# Mutations in a minibinder designed against the Fe-S cluster assembly protein HesB

Target, HesB: MTMPDGSQTAPSPPFRATPRAHRQIAEIAAREGRPRAGLRLAVEAGGCSGLQYKFELADEPEAGDTVVRAEDGTGAPVFIDPVSLDFLQGAELDWADALMGAHFAVRNPQAVSGCGCGVSFAVG

Starting binder: PHYASDEEARAMLYEMHRAAKAGDFRRFERLKREFERIKFAYFEREDIRRNYDLVLVFAERARRAQ

Predicted structure:
């Protein structure tokens, strides 16, 4: 297949998590006595912006989950169900260590609005 | 009463999602009616309720894109 003439905007990159996020999941999992767990990242309907992120530890993926691992295989994986994944395409999970406290943060190019905390968002 | 396992309920939700993604809204509505016949059994199951609500959001977006 030949390259398209006059390249256009590339498709959105797939979902990813930063190396820091992968490591922090492993640290949280170990602290909770579940050293083999990963992080389930889900999108929920609800909240004032219509959608929100949910984070919880999971010992194993469910059938149909996408499993996201760091390129170097370190840290813990992220598990994402197929419905949530469509709302997370192009998004990045990171770990933020701010003065208010440390937390997981999602940067999501599909989000057209959100509350100031980064937990709720809407899509266009 | 009609009961389904968690695995069966998830499979139905993912099939609804797939139908909406393919633009097959006749199939989507049929699957939705089937799921709603068992939905009361999963009212207190947050993950199943969450996924159902999200599938409805996805389908509405997909319907508007037609």
């Amino acid at each position: 297949m030949t390259m398209p003439d006059g390249s256009q905007t590339a498709p959105s990159p797939p979902f990813r998590a930063t190396p820091r996020a992968h490591r922090q999941i492993a640290e949280i999992a170990a602290r909770e006595g579940r050293p083999r767990a990963g992080l389930r990242l889900a999108v929920e309907a609800g909240g004032c912006s219509g959608l929100q992120y949910k984070f919880e530890l999971a010992d194993e993926p469910e059938a149909g989950d996408t499993v996201v691992r760091a390129e170097d295989g370190t840290g813990a994986p992220v598990f994402i169900d197929p419905v949530s994944l469509d709302f997370l395409q192009g998004a990045e999970l990171d770990w933020a260590d701010a003065l208010m406290g440390a937390h997981f943060a999602v940067r999501n190019p599909q989000a057209v609005s959100g509350c100031g905390c980064g937990v709720s968002f809407a899509v266009g | 009463p009609h009961y389904a396992s968690d695995e069966e309920a998830r499979a139905m939700l993912y099939e609804m999602h797939r139908a909406a993604k393919a633009g097959d809204f006749r199939r989507f509505e049929r699957l939705k009616r089937e799921f709603e016949r068992i939905k009361f059994a999963y009212f207190e199951r947050e993950d199943i309720r969450r996924n159902y609500d999200l599938v409805l959001v996805f389908a509405e977006r997909a319907r508007r894109a037609q």

The site centers on a short HesB helix bearing Pro82, Val83, Ser84, Asp86 and Phe87, beside strands carrying Val43, Glu44 and Lys54. The 66-residue binder meets it with helices 1 and 3. All structures and binding outcomes are computed, not measured, and may be mistaken. Each mutant is made from, and compared with, the best design so far, called the template.

## 1. E46V and F58Y

Against the template, the predicted outcome for E46V with F58Y is a wash. On binder helix 3, Val46 removes a negative charge near target Glu44 but finds no partner. Tyr58 rests on target Asp86 and Phe87 just as phenylalanine does. Neither mutation is kept.

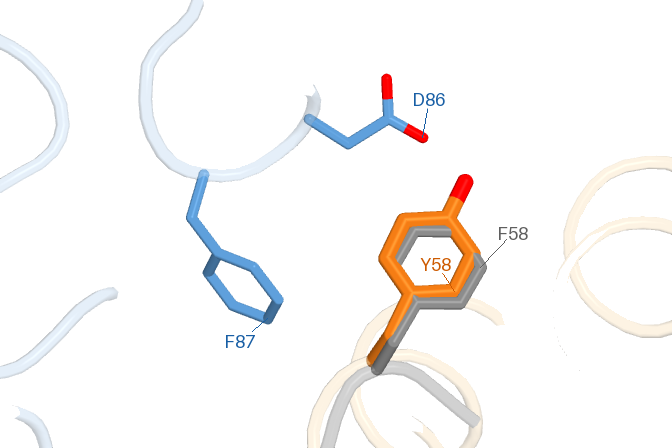
F58Y beside target Asp86 and Phe87, with the old side chain gray, the new one orange and target residues blue. Each close-up shows one of several predicted models, with close polar atoms joined by dashes; only those that persist from model to model count as bonds in the text.

## 2. I38G and D47H

If I38G and D47H are introduced, the computed verdict for binding is improvement. Neither binder position, 38 in a loop or 47 on helix 3, holds a lasting target contact before or after, so the contacts do not explain the gain. Both mutations enter the template, their separate contributions unknown.

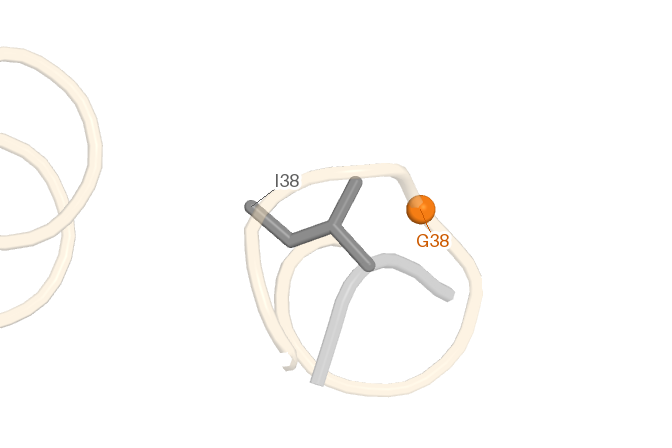
I38G, with no target residue close enough to draw.

## 3. L54F

The takeaway for L54F is that predicted binding deteriorates sharply. Binder Leu54, on helix 3, nestles among target Val43, Val83 and Phe87, whereas the mutant cannot be placed reliably on HesB. The rigid ring is probably too large for this hydrophobic hollow. Leu54 stays.

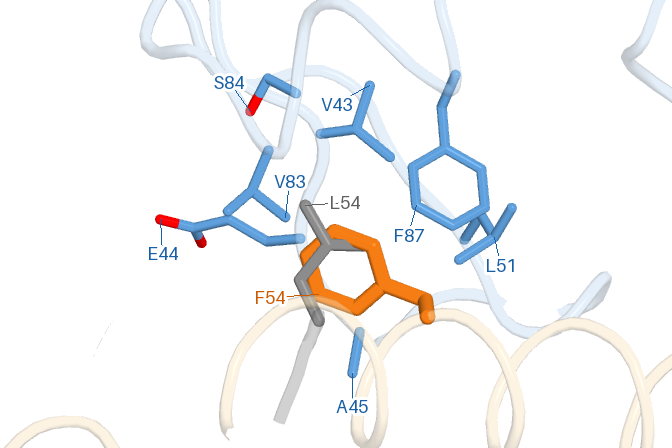
L54F among target Val43, Glu44, Ala45, Leu51, Val83, Ser84 and Phe87.

## 4. H17Y

H17Y is predicted to be strongly unfavorable for binding. On helix 1, binder His17 lies against target Pro82 and Val83 and hydrogen-bonds to Asp86. With tyrosine, no trustworthy arrangement of the complex emerges, perhaps because the longer side chain cannot fit while preserving that bond. His17 stays.

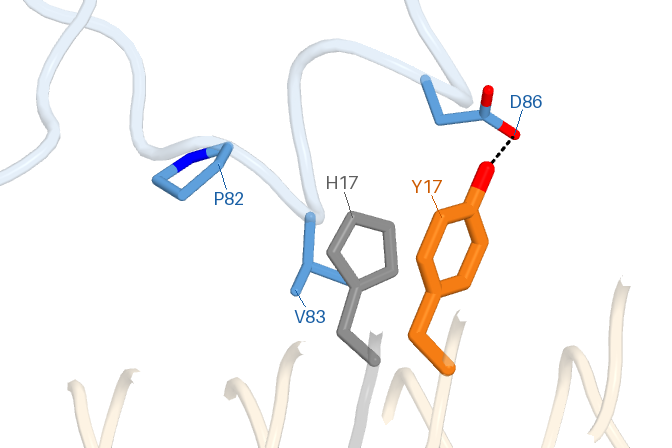
H17Y with target Pro82, Val83 and Asp86.

## 5. N51Y

In this model, N51Y appears to leave the binder no better or worse at binding HesB. Binder Asn51, on helix 3, has no regular partner. Tyrosine hydrogen-bonds to target Asp81 and leans on it and Val83, while binder Lys21 settles against target Asp86. The added contacts bring no clear benefit, and the template is unchanged.

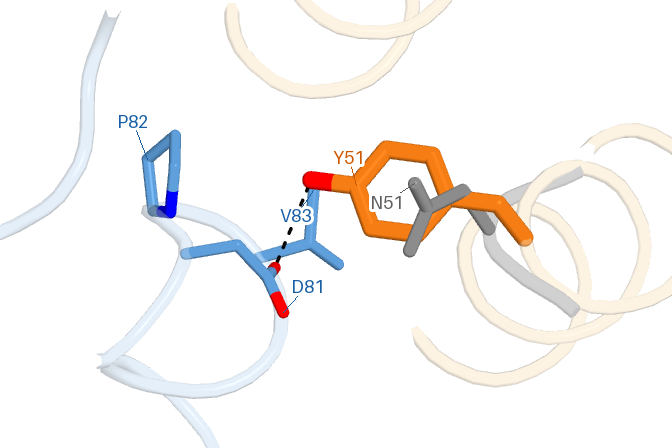
N51Y with target Asp81, Pro82 and Val83.

## 6. N51L

For N51L, the modelled binding outcome relative to the template is a gain. The leucine reaches target Val83, which asparagine does not, although binder Val57 loses contact with target Leu51, and binder Arg61 with target Phe87. Since tyrosine also reaches Val83, the advantage may lie in leucine's smaller, wholly nonpolar side chain. N51L is carried forward.

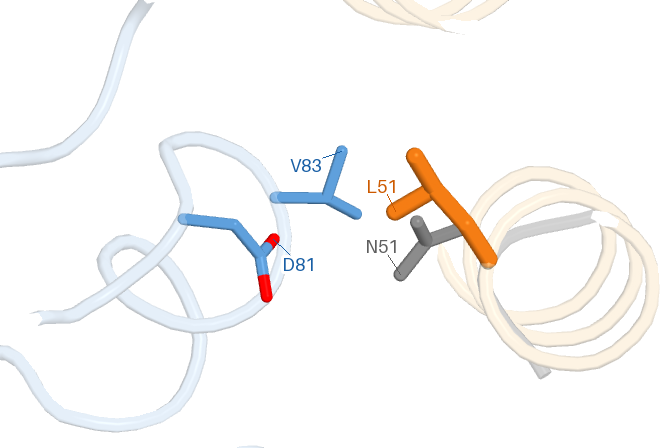
N51L with target Asp81 and Val83.

## 7. V57F

With V57F, the expected verdict for binding is no change. Binder Val57, on helix 3, touches target Phe87. Phenylalanine also spreads onto target Ala45 and Leu51, but binder Arg61 loses its hydrogen bond to target Gln110. These effects may cancel, and Val57 stays.

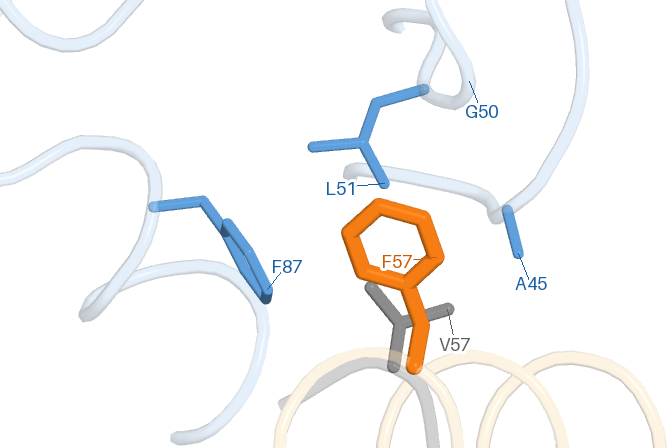
V57F with target Ala45, Gly50, Leu51 and Phe87.

## 8. K32R

The takeaway for K32R is that computed binding holds steady. This position on binder helix 2 keeps its positive charge and engages HesB with neither side chain. The mutation is not kept.

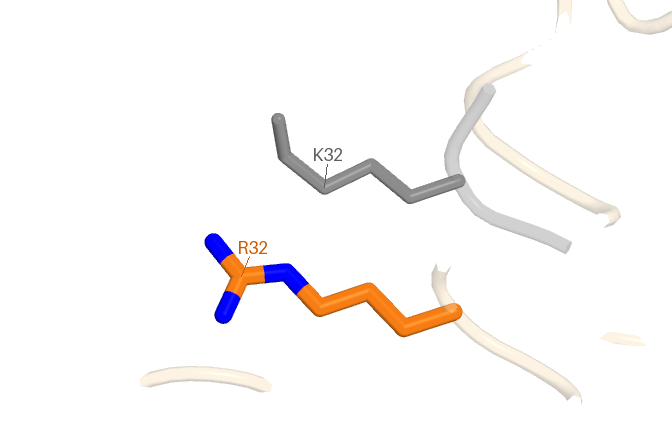
K32R, with no target residue within drawing distance.

## 9. K21R

K21R is predicted to be neutral for binding. From binder helix 1, either side chain forms a salt bridge with target Asp86, suggesting that charge matters more than shape here. Binder His17 also gains contact with target Pro82. The template retains Lys21.

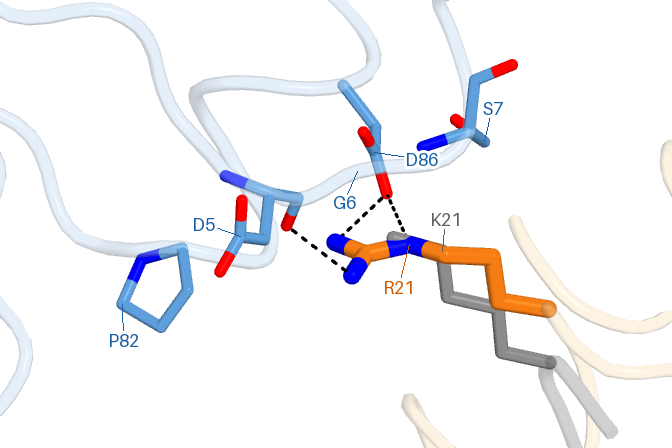
K21R with target Asp5, Gly6, Ser7, Pro82 and Asp86.

## 10. H17K and R61Y

In this model, H17K with R61Y appears to leave the binder far worse at binding HesB. Binder Lys17 turns the hydrogen bond with target Asp86 into a salt bridge and touches Pro82 as well as Val83. On helix 3, binder Tyr61 trades a hydrogen bond to target Gln110 for packing against Phe87 and Val123. These plausible contacts do not explain the loss, and neither mutation can be blamed alone. Both are dropped.

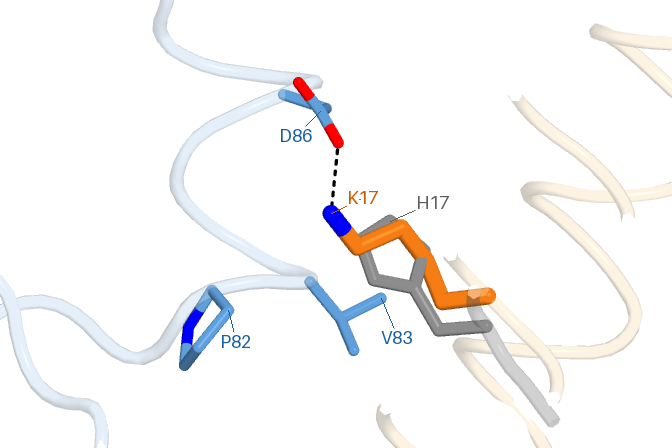
H17K with target Pro82, Val83 and Asp86.

## 11. H47E

Compared with the template, H47E yields a predicted gain in binding. Binder His47 has no stable partner, whereas glutamate forms a salt bridge with target Arg40, despite lying near target Asp81. Its neighbors also shift: binder Glu46 pairs with target Lys54, while binder Arg50 moves away from that lysine, gives up its salt bridge to target Glu44, and lies against target Ala42 near the like-charged Arg40. Better overall charge pairing probably accounts for the gain. H47E joins the template.

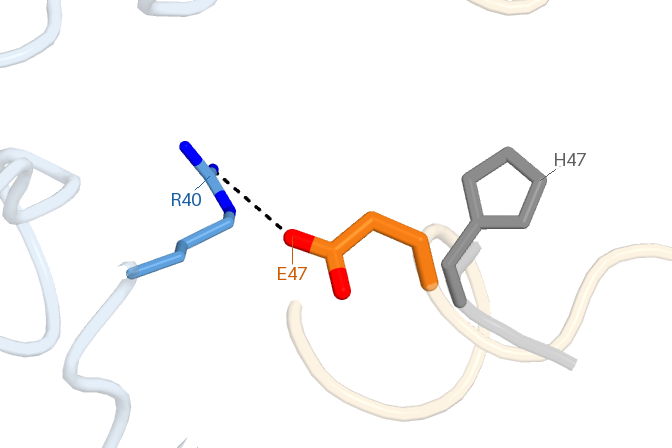
H47E with target Arg40.

## 12. V57T and F58N

If V57T and F58N are introduced, the computed verdict is severe impairment of binding. Both polar replacements still touch target Phe87, but binder position 57 loses target Leu51 and position 58 loses target Asp86, against which binder His17 now rests. Poorer hydrophobic cover around Phe87 is a likely cause, though the mutations are not tested separately. Neither is kept.

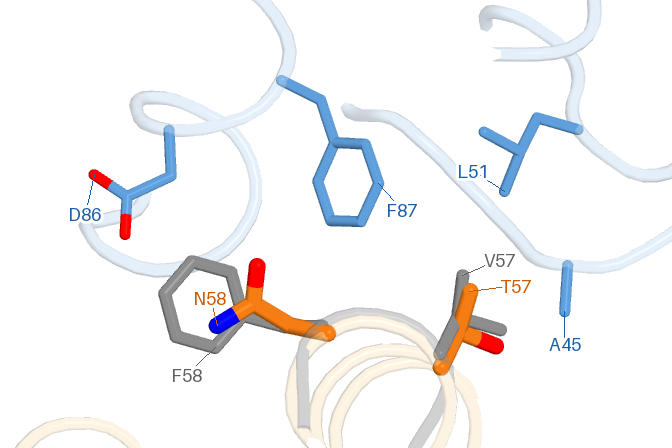
V57T and F58N with target Ala45, Leu51, Asp86 and Phe87.

## 13. E46Y

For E46Y, the takeaway is that modelled binding holds steady. The salt bridge from binder Glu46 to target Lys54 gives way to a tyrosine that lies along target Glu44 and Lys54 and hydrogen-bonds to the former. The exchange seems even, and Glu46 stays.

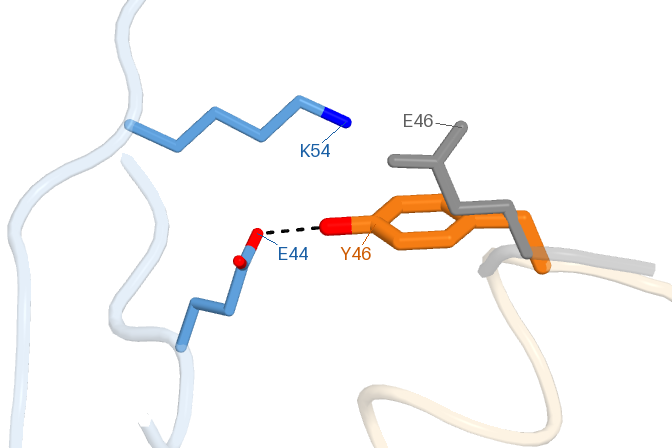
E46Y with target Glu44 and Lys54.

## 14. H17Q and E46Y

H17Q with E46Y is predicted to be unfavorable for binding. Binder Gln17 keeps histidine's contacts with target Val83 and Asp86 and adds a hydrogen bond to the Pro82 backbone. Binder Tyr46 again bonds to target Glu44 and touches Lys54. However, salt bridges disappear between binder Arg10 and target Glu62, and between binder Glu47 and target Arg40. Because E46Y alone is neutral, H17Q is the likelier cause, at least in this combination. Both are discarded.

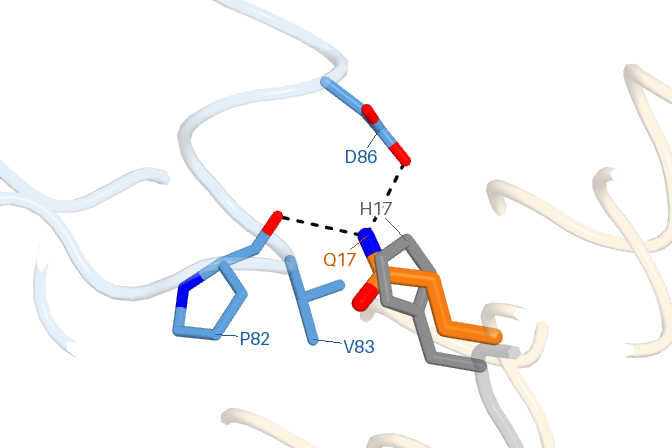
H17Q with target Pro82, Val83 and Asp86.

## 15. Y14L

In this model, Y14L appears to make binding neither better nor worse. On helix 1, binder Tyr14 covers target Pro82 and Val83, while leucine reaches only Pro82. Binder Arg10 switches from target Glu62 to Asp65 and the Ala63 backbone, and binder Glu47 loses target Arg40. The new contacts may offset the losses. Tyr14 stays.

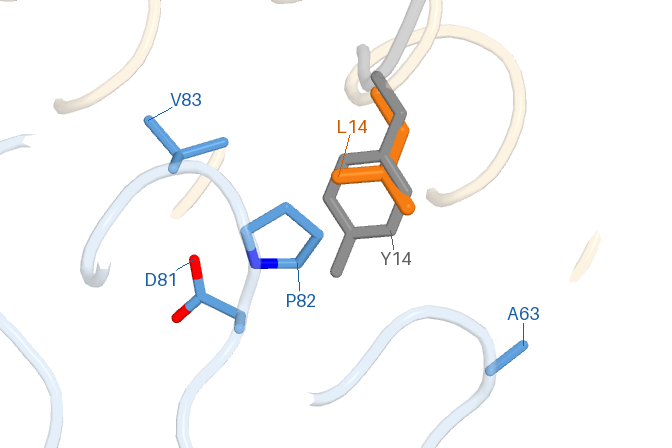
Y14L with target Ala63, Asp81, Pro82 and Val83.

## 16. E44V

Set against the template, the predicted binding outcome for E44V is a wash. The binder's Glu44 sits in a loop with no persistent target contact, and valine makes none either. The template is unchanged.

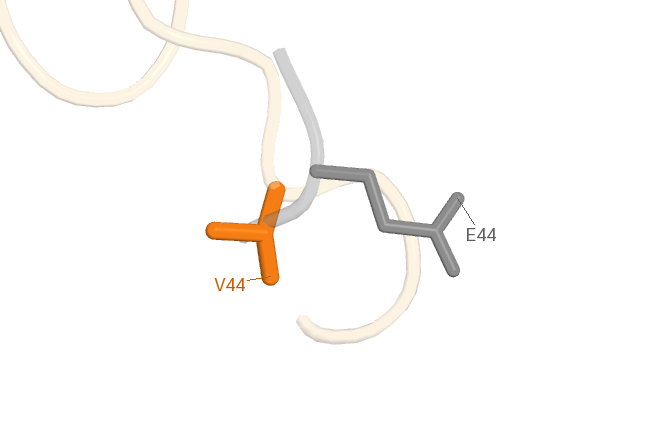
Binder mutation E44V, with no target residue near enough to show.

## 17. I48L

If I48L is introduced, no change in binding is expected. Although binder position 48 lies on helix 3, neither of these similar hydrophobic side chains consistently meets HesB. Ile48 stays.

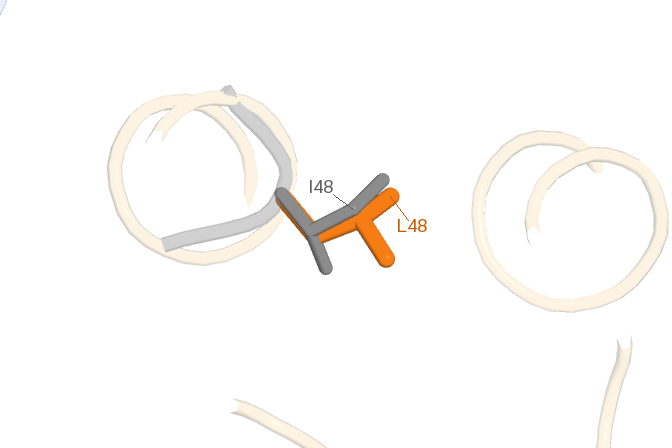
I48L, with no target residue close enough to include.

## 18. E46D and R50E

The takeaway for E46D with R50E is that predicted binding deteriorates. Binder Arg50, on helix 3, rests on target Ala42 and Glu44, hydrogen-bonds to Ser84 and the Val43 backbone, and forms a salt bridge with Asp81. Glutamate instead pairs with target Lys54 and sits against the like-charged Glu44. The shorter binder Asp46 loses target Lys54, binder Glu47 loses target Arg40, and binder Leu51 leaves target Asp81. Disruption of this network probably explains the loss, though neither mutation is isolated. Neither is kept.

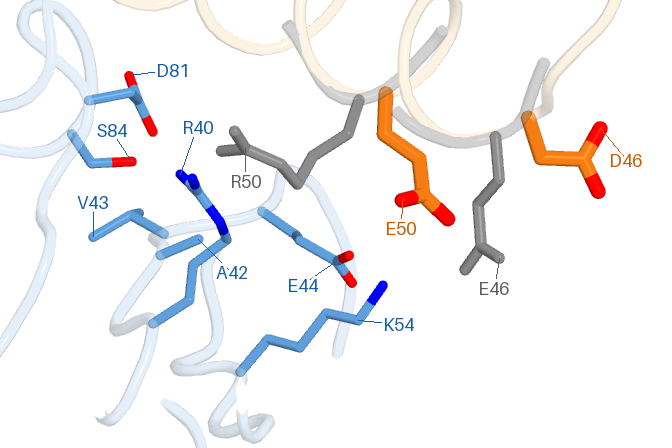
R50E and E46D with target Arg40, Ala42, Val43, Glu44, Lys54, Asp81 and Ser84.

## The final design and what HesB favors

The best design is mutant 11, which carries I38G, D47E (by way of histidine) and N51L. It is predicted to bind far better than the starting binder, with a confidently modelled interface.

Final binder: PHYASDEEARAMLYEMHRAAKAGDFRRFERLKREFERGKFAYFEREEIRRLYDLVLVFAERARRAQ

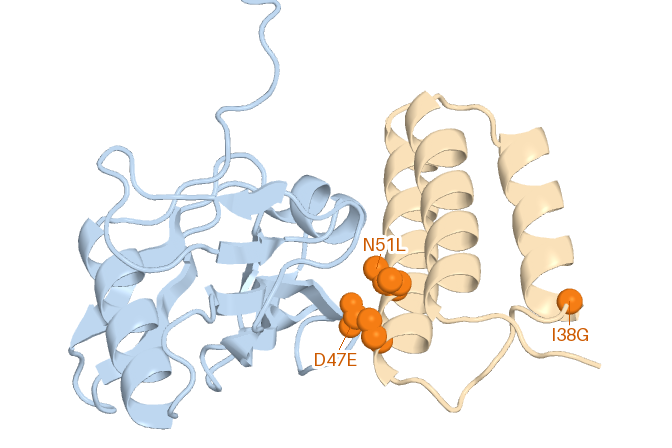
The final complex, with HesB pale blue, the binder pale orange and side chains that differ from the start as orange spheres.

The predictions favor a hydrophobic face on binder helix 3 over target Val43, Val83 and Phe87: leucine at 54, flanked by Leu51, Val55, a nonpolar residue at 57 and an aromatic ring at 58. On helix 1, they favor histidine at 17 and a positive side chain at 21, both directed at target Asp86. Beside this core, they favor binder Glu47 facing target Arg40, and binder Arg50 reaching target Asp81 and Ser84. Binder positions 14 and 46 tolerate some variation.

The changes to avoid, by these predictions, are a bulky ring at binder position 54, replacement of His17, polar residues at 57 and 58 together, and charge reversal at 50 combined with a shorter acid at 46.